User: The target is an RCK N-terminal domain-containing protein from Archaeoglobi, possibly just one domain of it: MRNLIVLVGRDKKDFENFAKDLKLDLRLLDRDTDIPCFLDSLEDFNRIIIVATLGSWQGELMIELALKCKCEVIFYCLTKTKNIHEMIASRIQADEILKIFPNFQGVIISEEMPLEVRMEALRALISSDDEPSKKSDRFHV

The starting minibinder is: MKETREERRKREEKELKEEIKEIEKEIVEALKKGGKEADPAYPAEEYIVFFSNKGNVLKQLKVLKRALKALLKLAKQ

Structure prediction before any mutation:
């Protein structure tokens, strides 16, 4: 399985070691990225993990990418919890994502969580389960 | 009589929920000992929202448990 981490509107500093250790590719997206061109570049990947802070253009780009992408999408959503206006905006967009994507695969986690905690959540999200596989149930969820 | 798949899944969910509650209690205890009770990094349940109601609940609980174990490790430092 070939995995790609797509970082929306953020540098790769916090993810470089994580991606290297897990042999994952990293790509950066910004507001000016040509989305059709970027989507064409994804044909070699089975799964992408989209990292975005919710509440503004990053979350909007995450939604657009997830709607248009042909590979499996995992959402890694960061919310704001300190500033009340940013918190409300991020929670509204989180609710929007959960409505648009009824089979949502991902995590929604506060930026106030220590980086170590957030990275362990991401590791757990993309790692294989150690318990016996339930093939028919796995795909359904 | 043997447990159905659905009964096993619900039992595993219940067990994970109980484990998570115990980890949350340990985090609170560790923060009190360290004088960090008012630190906004804790607790996790208001800051982590997982999967839709139609998602894989067991996977969601396992991810939450692992994140909380990492948080507990930090709280004990």
């Amino acid at each position: 399985m070939r995995n790609l981490i797509v970082l929306v509107g953020r540098d790769k500093k916090d993810f470089e070691n994580f991606a290297k250790d897990l042999k994952l590719d990293l790509r950066l997206l910004d507001r000016d990225t040509d989305i059709p061109c970027f989507l064409d570049s994804l044909e070699d990947f089975n799964r992408i993990i989209i990292v975005a802070t919710l509440g503004s253009w990053q979350g909007e780009l995450m939604i657009e990418l997830a709607l248009k992408c042909k590979c499996e999408v995992i959402f890694y959503c960061l919310t704001k919890t300190k500033n009340i206006h940013e918190m409300i905006a991020s929670r509204i967009q989180a609710d929007e994502i959960l409505k648009i994507f009824p089979n949502f695969q991902g995590v929604i986690i506060s930026e106030e969580m220590p980086l170590e905690v957030r990275m362990e959540a991401l590791r757990a999200l993309i790692s294989s389960d150690d318990e016996p596989s339930k093939k028919s149930d796995r795909f359904h969820v | 009589m043997k447990e159905t798949r659905e009964e096993r899944r619900k039992r595993e969910e219940k067990e994970l929920k109980e484990e998570i509650k115990e980890i949350e209690k340990e985090i609170v205890e560790a923060l009190k000992k360290g004088g960090k009770e008012a630190d906004p990094a804790y607790p996790a349940e208001e800051y982590i929202v997982f999967f839709s109601n139609k998602g894989n609940v067991l996977k969601q609980l396992k991810v939450l448990k692992r994140a909380l174990k990492a948080l507990l490790k930090l709280a004990k430092q």

Where do they meet?

Model: The binder's strand pairs with a target strand, with backbone hydrogen bonds from binder Y47 and V49 to target S110 and I108. The binder's second helix lies along the target's surface from M113 to L125. Every structure and binding effect here is computed rather than measured. Each variant is compared with the reference, the best design so far.

User: Going by the predictions, would I regret ordering F to L at position 50 with L to R at position 74?

Model: Probably; predicted binding gets much worse. In the reference, binder F50 rests on target V107, and binder L74 on target P114 and E116. The variant has no reliable pose, so its contacts cannot show which substitution is responsible.

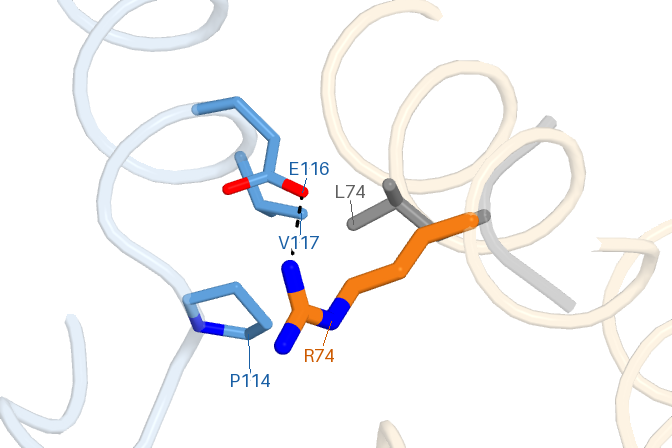
L to R at position 74 near target P114, E116 and V117, with the old side chain gray, the new one orange and target residues blue. Throughout, dashed lines are the polar contacts of just the one model drawn; the text counts only contacts that most of the models share.

User: What is the predicted binding effect of R to Q at position 66 with K to Q at position 73?

Model: None. Binder R66 forms a salt bridge with target E120 but also sits near the positive target R123. Q66 loses both and keeps contact with target A124, so attraction and repulsion may roughly cancel. Position 73 gives up only a faint touch on target E116.

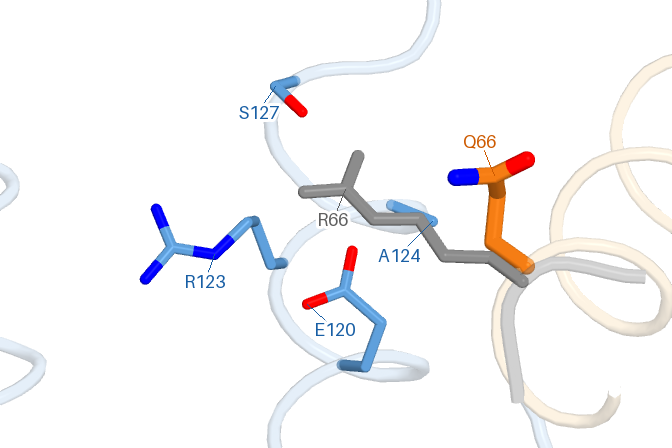
R to Q at position 66, with target E120, R123, A124 and S127.

User: Is F to S at position 50 with L to M at position 71 predicted to improve on the reference?

Model: No, it is roughly equal. Binder M71, flexible and still hydrophobic, covers target M113 and V117 as leucine does. Binder S50 loses the packing on target V107 and only grazes the strand, suggesting that the ring is dispensable.

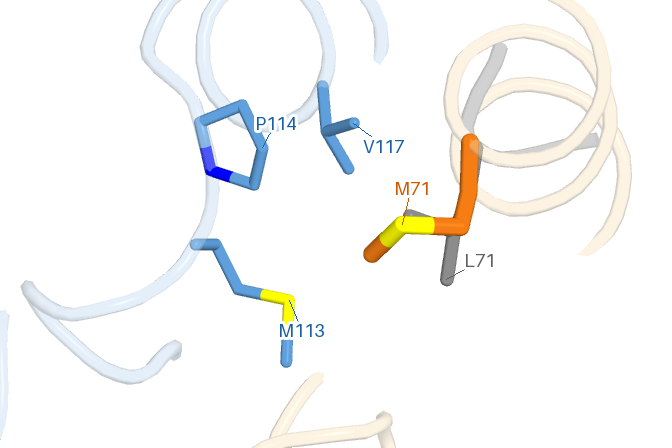
L to M at position 71, with target M113, P114 and V117.

User: True or false: P to H at position 40 with V to F at position 63 strengthens predicted binding.

Model: False; it becomes much weaker, with no dependable pose. Binder P40 has no lasting target contact, while V63 nestles against target A121, A124 and L125. A ring may be too large there, though losing the proline could also matter.

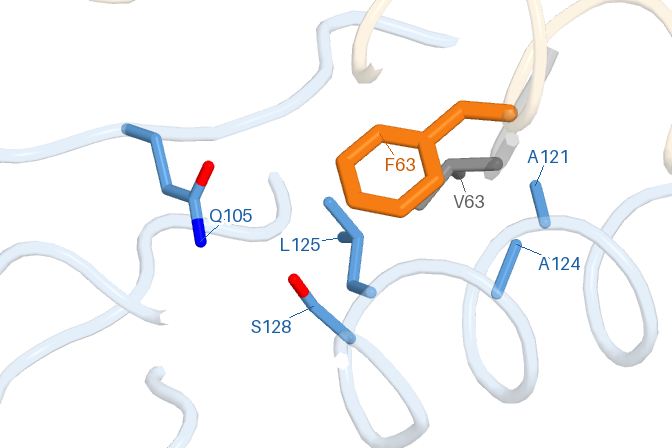
V to F at position 63, with target A121, A124 and L125.

User: Would the predictions make me regret R to Q at position 5 with L to F at position 74?

Model: Probably; modelled binding gets worse. Binder Q5 loses arginine's salt bridge to target D137, and F74 keeps target P114 but leaves E116. The pose shifts, and binder K59 and V63 lose packing on target L125 and A121, respectively.

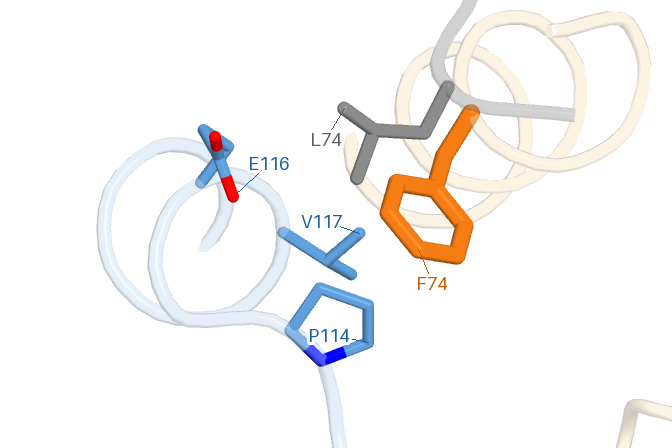
L to F at position 74, with target P114, E116 and V117.

User: Give me a verdict on the predicted effect of S to I at position 52 with A to W at position 67.

Model: Decline. It is a large one, and no clear pose emerges. Binder S52 only brushes target P102 and F104, as A67 does target V117 and A121. Tryptophan may crowd the gap between the helices, but both side chains grow, so the cause is uncertain.

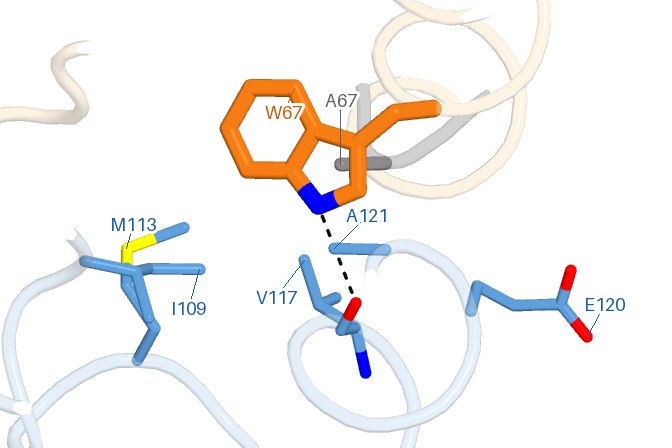
A to W at position 67, with target M113, V117, E120 and A121.

User: Is G to F at position 55 with L to V at position 71 expected to beat the reference?

Model: No, it is a big step backward, without a trustworthy pose. Valine may be too short to cover target M113 and V117 as binder L71 does. Binder G55 makes no regular target contact, but its loop may need glycine's flexibility.

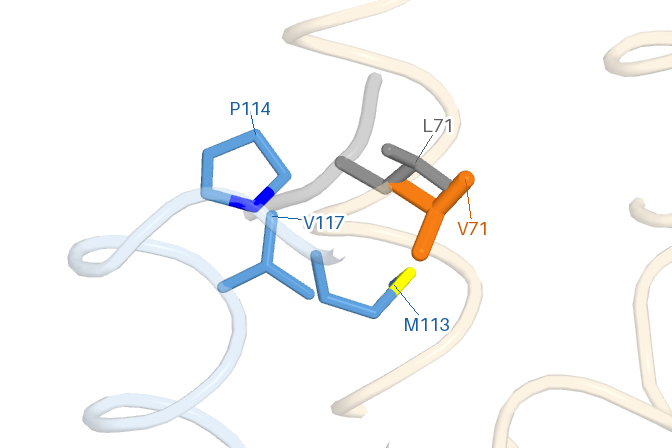
L to V at position 71, with target M113, P114 and V117.

User: True or false: E to H at position 12 with K to W at position 54 tightens modelled binding.

Model: False; it weakens sharply, and the pose is unresolved. Binder E12 has no steady contact with the target and K54 just skims target P102, so the contacts do not explain this.

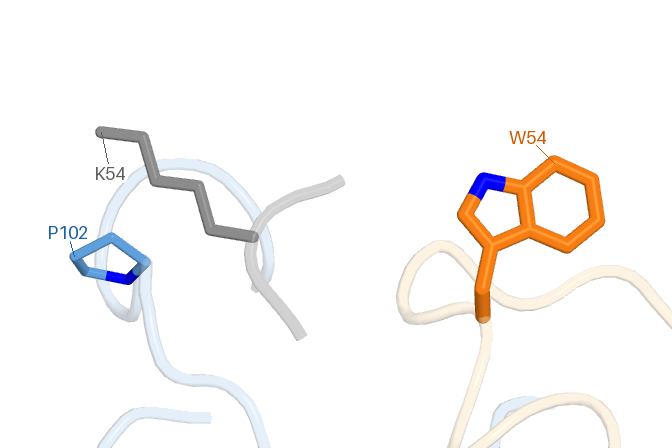
K to W at position 54 near target P102, laid onto the reference's pose.

User: On predicted binding, is F to E at position 51 with A to S at position 70 an order I'd regret?

Model: Probably; it is predicted to be far worse, with no convincing pose. Binder F51 lies on target F104, and A70 on target V117 and E120. Both substitutions put polar groups into packed positions, and burying glutamate's charge is plausibly costly.

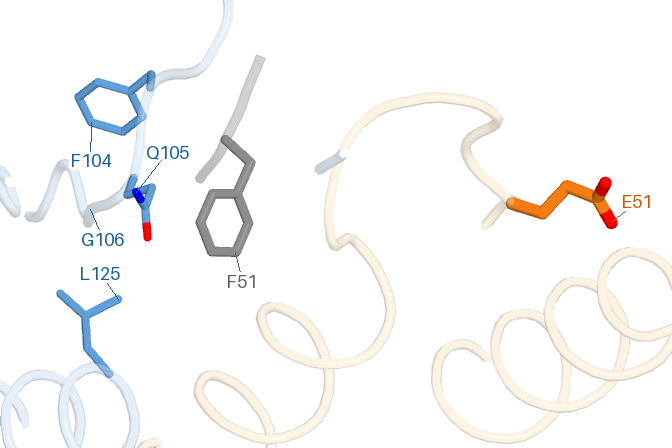
F to E at position 51 near target F104, Q105 and G106, laid onto the reference's pose.

User: How does computed binding change with A to K at position 41 and I to M at position 48?

Model: Negligibly. The pose shifts, and binder M48 trades isoleucine's packing on target I109 for light touches on target I108 to S110 and M113. Binder K41 loses alanine's marginal contact with target E112 to P114. The starting design remains the reference.

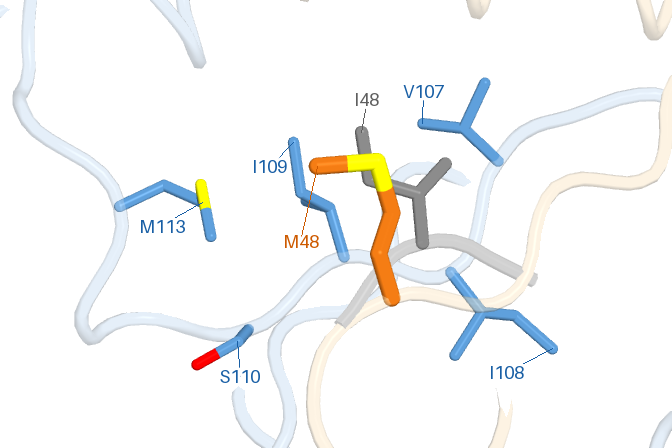
I to M at position 48, with target I108, I109, S110 and M113.

User: Is Y to N at position 47 with A to L at position 75 a predicted improvement?

Model: Yes, an improvement, and it becomes the reference. Binder N47 drops tyrosine's contact with target T81 but keeps the packing and backbone hydrogen bond at target S110. Binder position 75 has no consistent target contact either way. Leucine might steady the helix, but the contacts leave the gain unexplained.

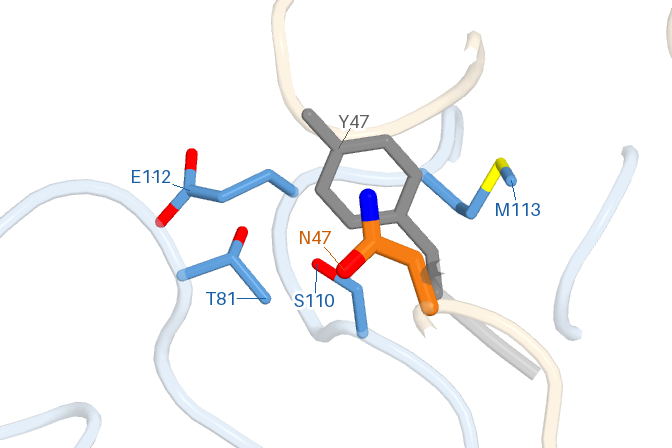
Y to N at position 47, with target T81, S110, E112 and M113.

User: True or false: K to E at position 59 with R to K at position 66 strengthens predicted binding.

Model: False; it is far weaker, and no pose is reliable. Binder K59 packs on target L125 and hydrogen-bonds to its backbone, and glutamate cannot donate such a bond. That seems the likelier cause, since K66 retains the charge with which binder R66 pairs with target E120.

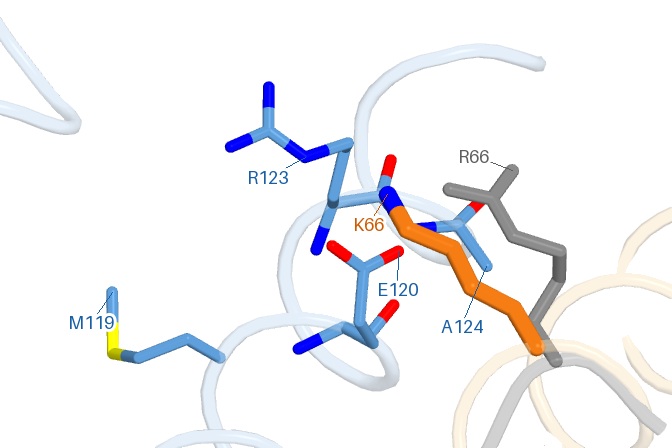
R to K at position 66 near target E120, R123 and A124, laid onto the reference's pose.

User: Do the predictions say I'd regret F to V at position 51 with K to R at position 59?

Model: Probably; expected binding falls steeply, and the pose shifts. Binder V51 swaps light contacts around target F104 for packing on target L98 and a backbone bond to target G106. Binder R59 keeps the bond to target L125 and gains a salt bridge with target D130, but nears the positive target R47. That repulsion or the lost ring may outweigh the new bonds.

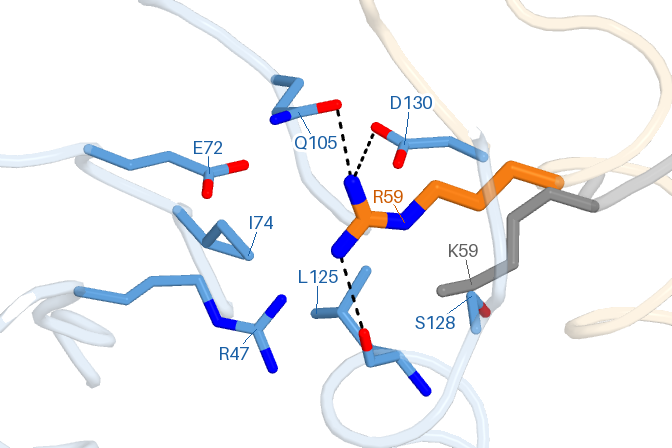
K to R at position 59, with target R47, Q105, L125, S128 and D130.

User: One word, please, for the predicted effect of D to Q at position 39 with N to P at position 53.

Model: Decline. The drop is large, and the pose moves. Binder P53 settles on target N103 and F104, which asparagine only grazes, while position 39 has no stable target contact before or after. The contacts do not account for the loss.

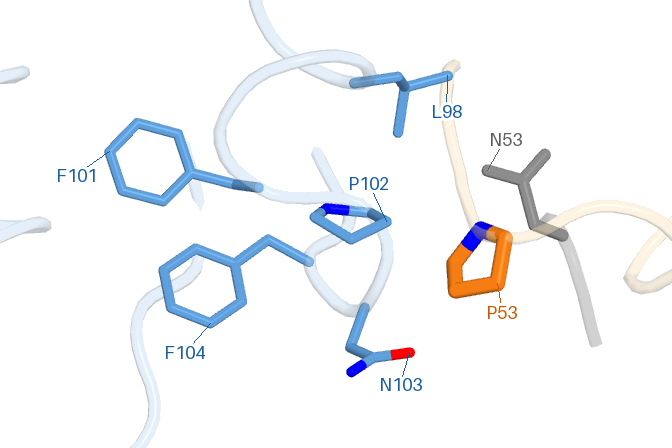
N to P at position 53, with target L98, P102, N103 and F104.

User: Does V to L at position 49 with K to P at position 54 come out ahead in the predictions?

Model: No, a step backward. In a shifted pose, binder L49 reaches target M87 and bonds to the backbone of target I108, while P54 loses a slight contact with target P102. Leucine suits strands less than valine does, and proline restricts the loop; either could contribute.

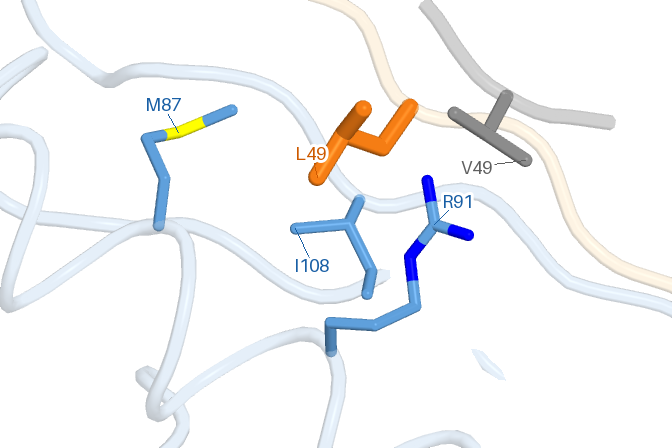
V to L at position 49, with target M87, R91 and I108.

User: True or false: F to Y at position 51 with L to V at position 74 strengthens computed binding.

Model: False; it is essentially unchanged. Binder Y51 keeps a ring and presses on target L98 and I108, where the reference's phenylalanine makes only light contacts. Binder V74 meets target P114 and E116 as leucine does. Both may be tolerated because they preserve the side chain's character.

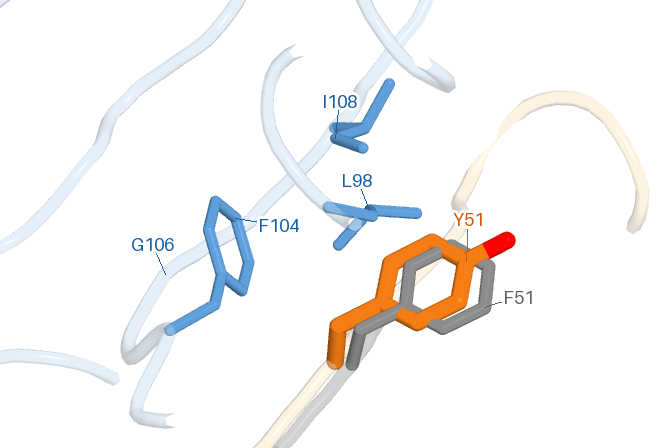
F to Y at position 51, with target L98, F104, G106 and I108.

User: Judging by predicted binding, would I regret F to P at position 50 with L to Y at position 71?

Model: No, predicted binding improves, and this becomes the reference. Binder Y71 keeps target M113 and V117 and adds P114, a nonpolar patch that plausibly suits a broad ring. Binder P50 grazes target G106 and V107 as phenylalanine does. The pose also shifts, bringing binder A41 and N47 onto target M113 and binder F51 onto target F75, so neither substitution can take sole credit.

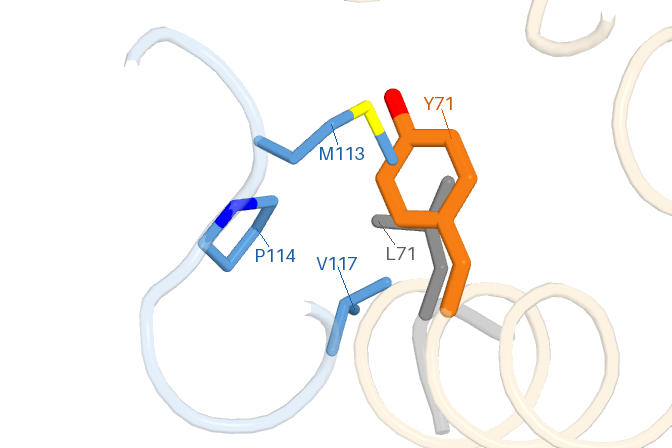
L to Y at position 71, with target M113, P114 and V117.

User: Sum up the predicted effect of R to V at position 66 with L to M at position 74.

Model: Decline. It is severe, and the binder takes a different pose. Binder V66 keeps only target A124, losing E120 and R123, while M74 retains target P114 and E116. Glutamine at 66 also lacks the salt bridge yet is tolerated, so valine's poor fit to helices may matter more.

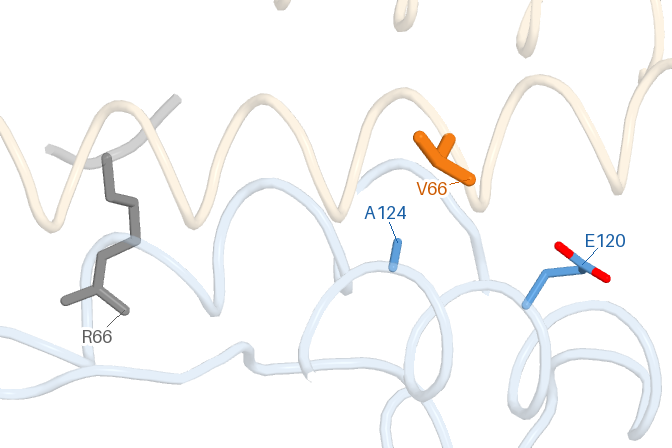
R to V at position 66 near target E120 and A124, with the old binder laid onto the new pose.

User: Is N to P at position 53 with R to A at position 66 predicted to do better than the reference?

Model: Yes, an improvement, and both are kept. Binder P53 extends asparagine's contact with target N103 to F104 and Q105, though binder S52 leaves Q105. Binder A66 only skims target E120 and A124, shedding both the salt bridge and the repulsion from target R123, and alanine favors helices. P53 also appears in a much poorer variant, so its value may depend on context.

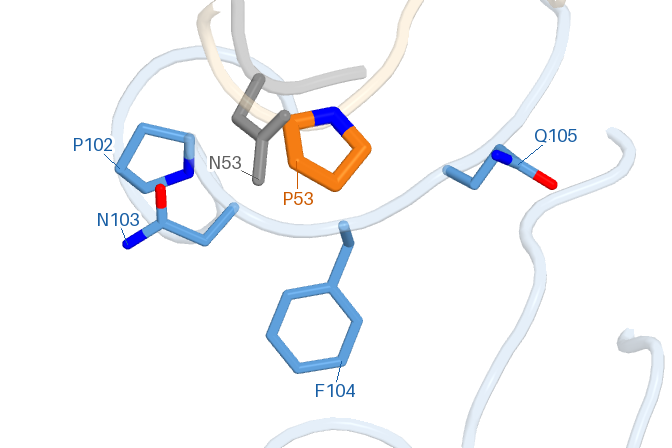
N to P at position 53, with target P102, N103, F104 and Q105.

User: Which design is best overall?

Model: This last one, carrying N47, P50, P53, A66, Y71 and L75, has a confidently modelled interface and far better predicted binding than the start: MKETREERRKREEKELKEEIKEIEKEIVEALKKGGKEADPAYPAEENIVPFSPKGNVLKQLKVLKAALKAYLKLLKQ

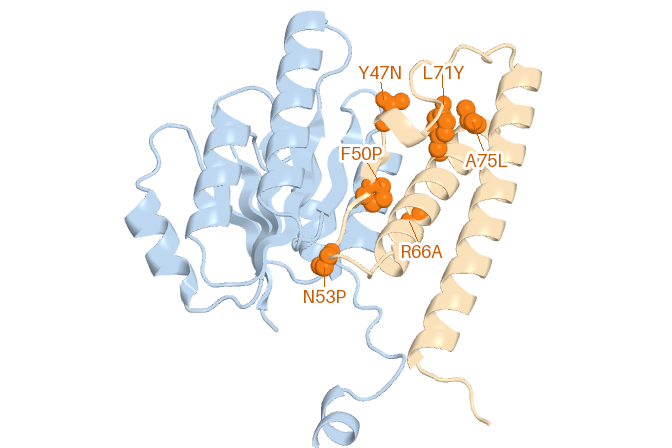
The final complex, with the target pale blue, the binder pale orange and the side chains that differ from the start as orange spheres.

User: What does this target want from a binder?

Model: The predictions favor a strand whose backbone at 47, 49 and 51 pairs with target S110, I108 and G106. They favor an aromatic ring at binder 51, against target F75, L98 and F104, with I48 on target I109 and P53 on the neighboring loop. Binder 47 and 50 need no ring.

On the binder's helix, they favor K59 bonding to the target backbone around L125, compact V63 on target A121, A124 and L125, and small alanines at 67 and 70. Position 71 suits a large side chain such as tyrosine over target M113, P114 and V117, and 74 suits leucine or valine. The salt bridge from 66 appears optional.

The predictions argue against bulk at binder 63 or 67, replacing K59, removing the ring at 51, valine at 66 or 71, and arginine, phenylalanine or methionine at 74. Since substitutions come in pairs, each of these preferences is an inference.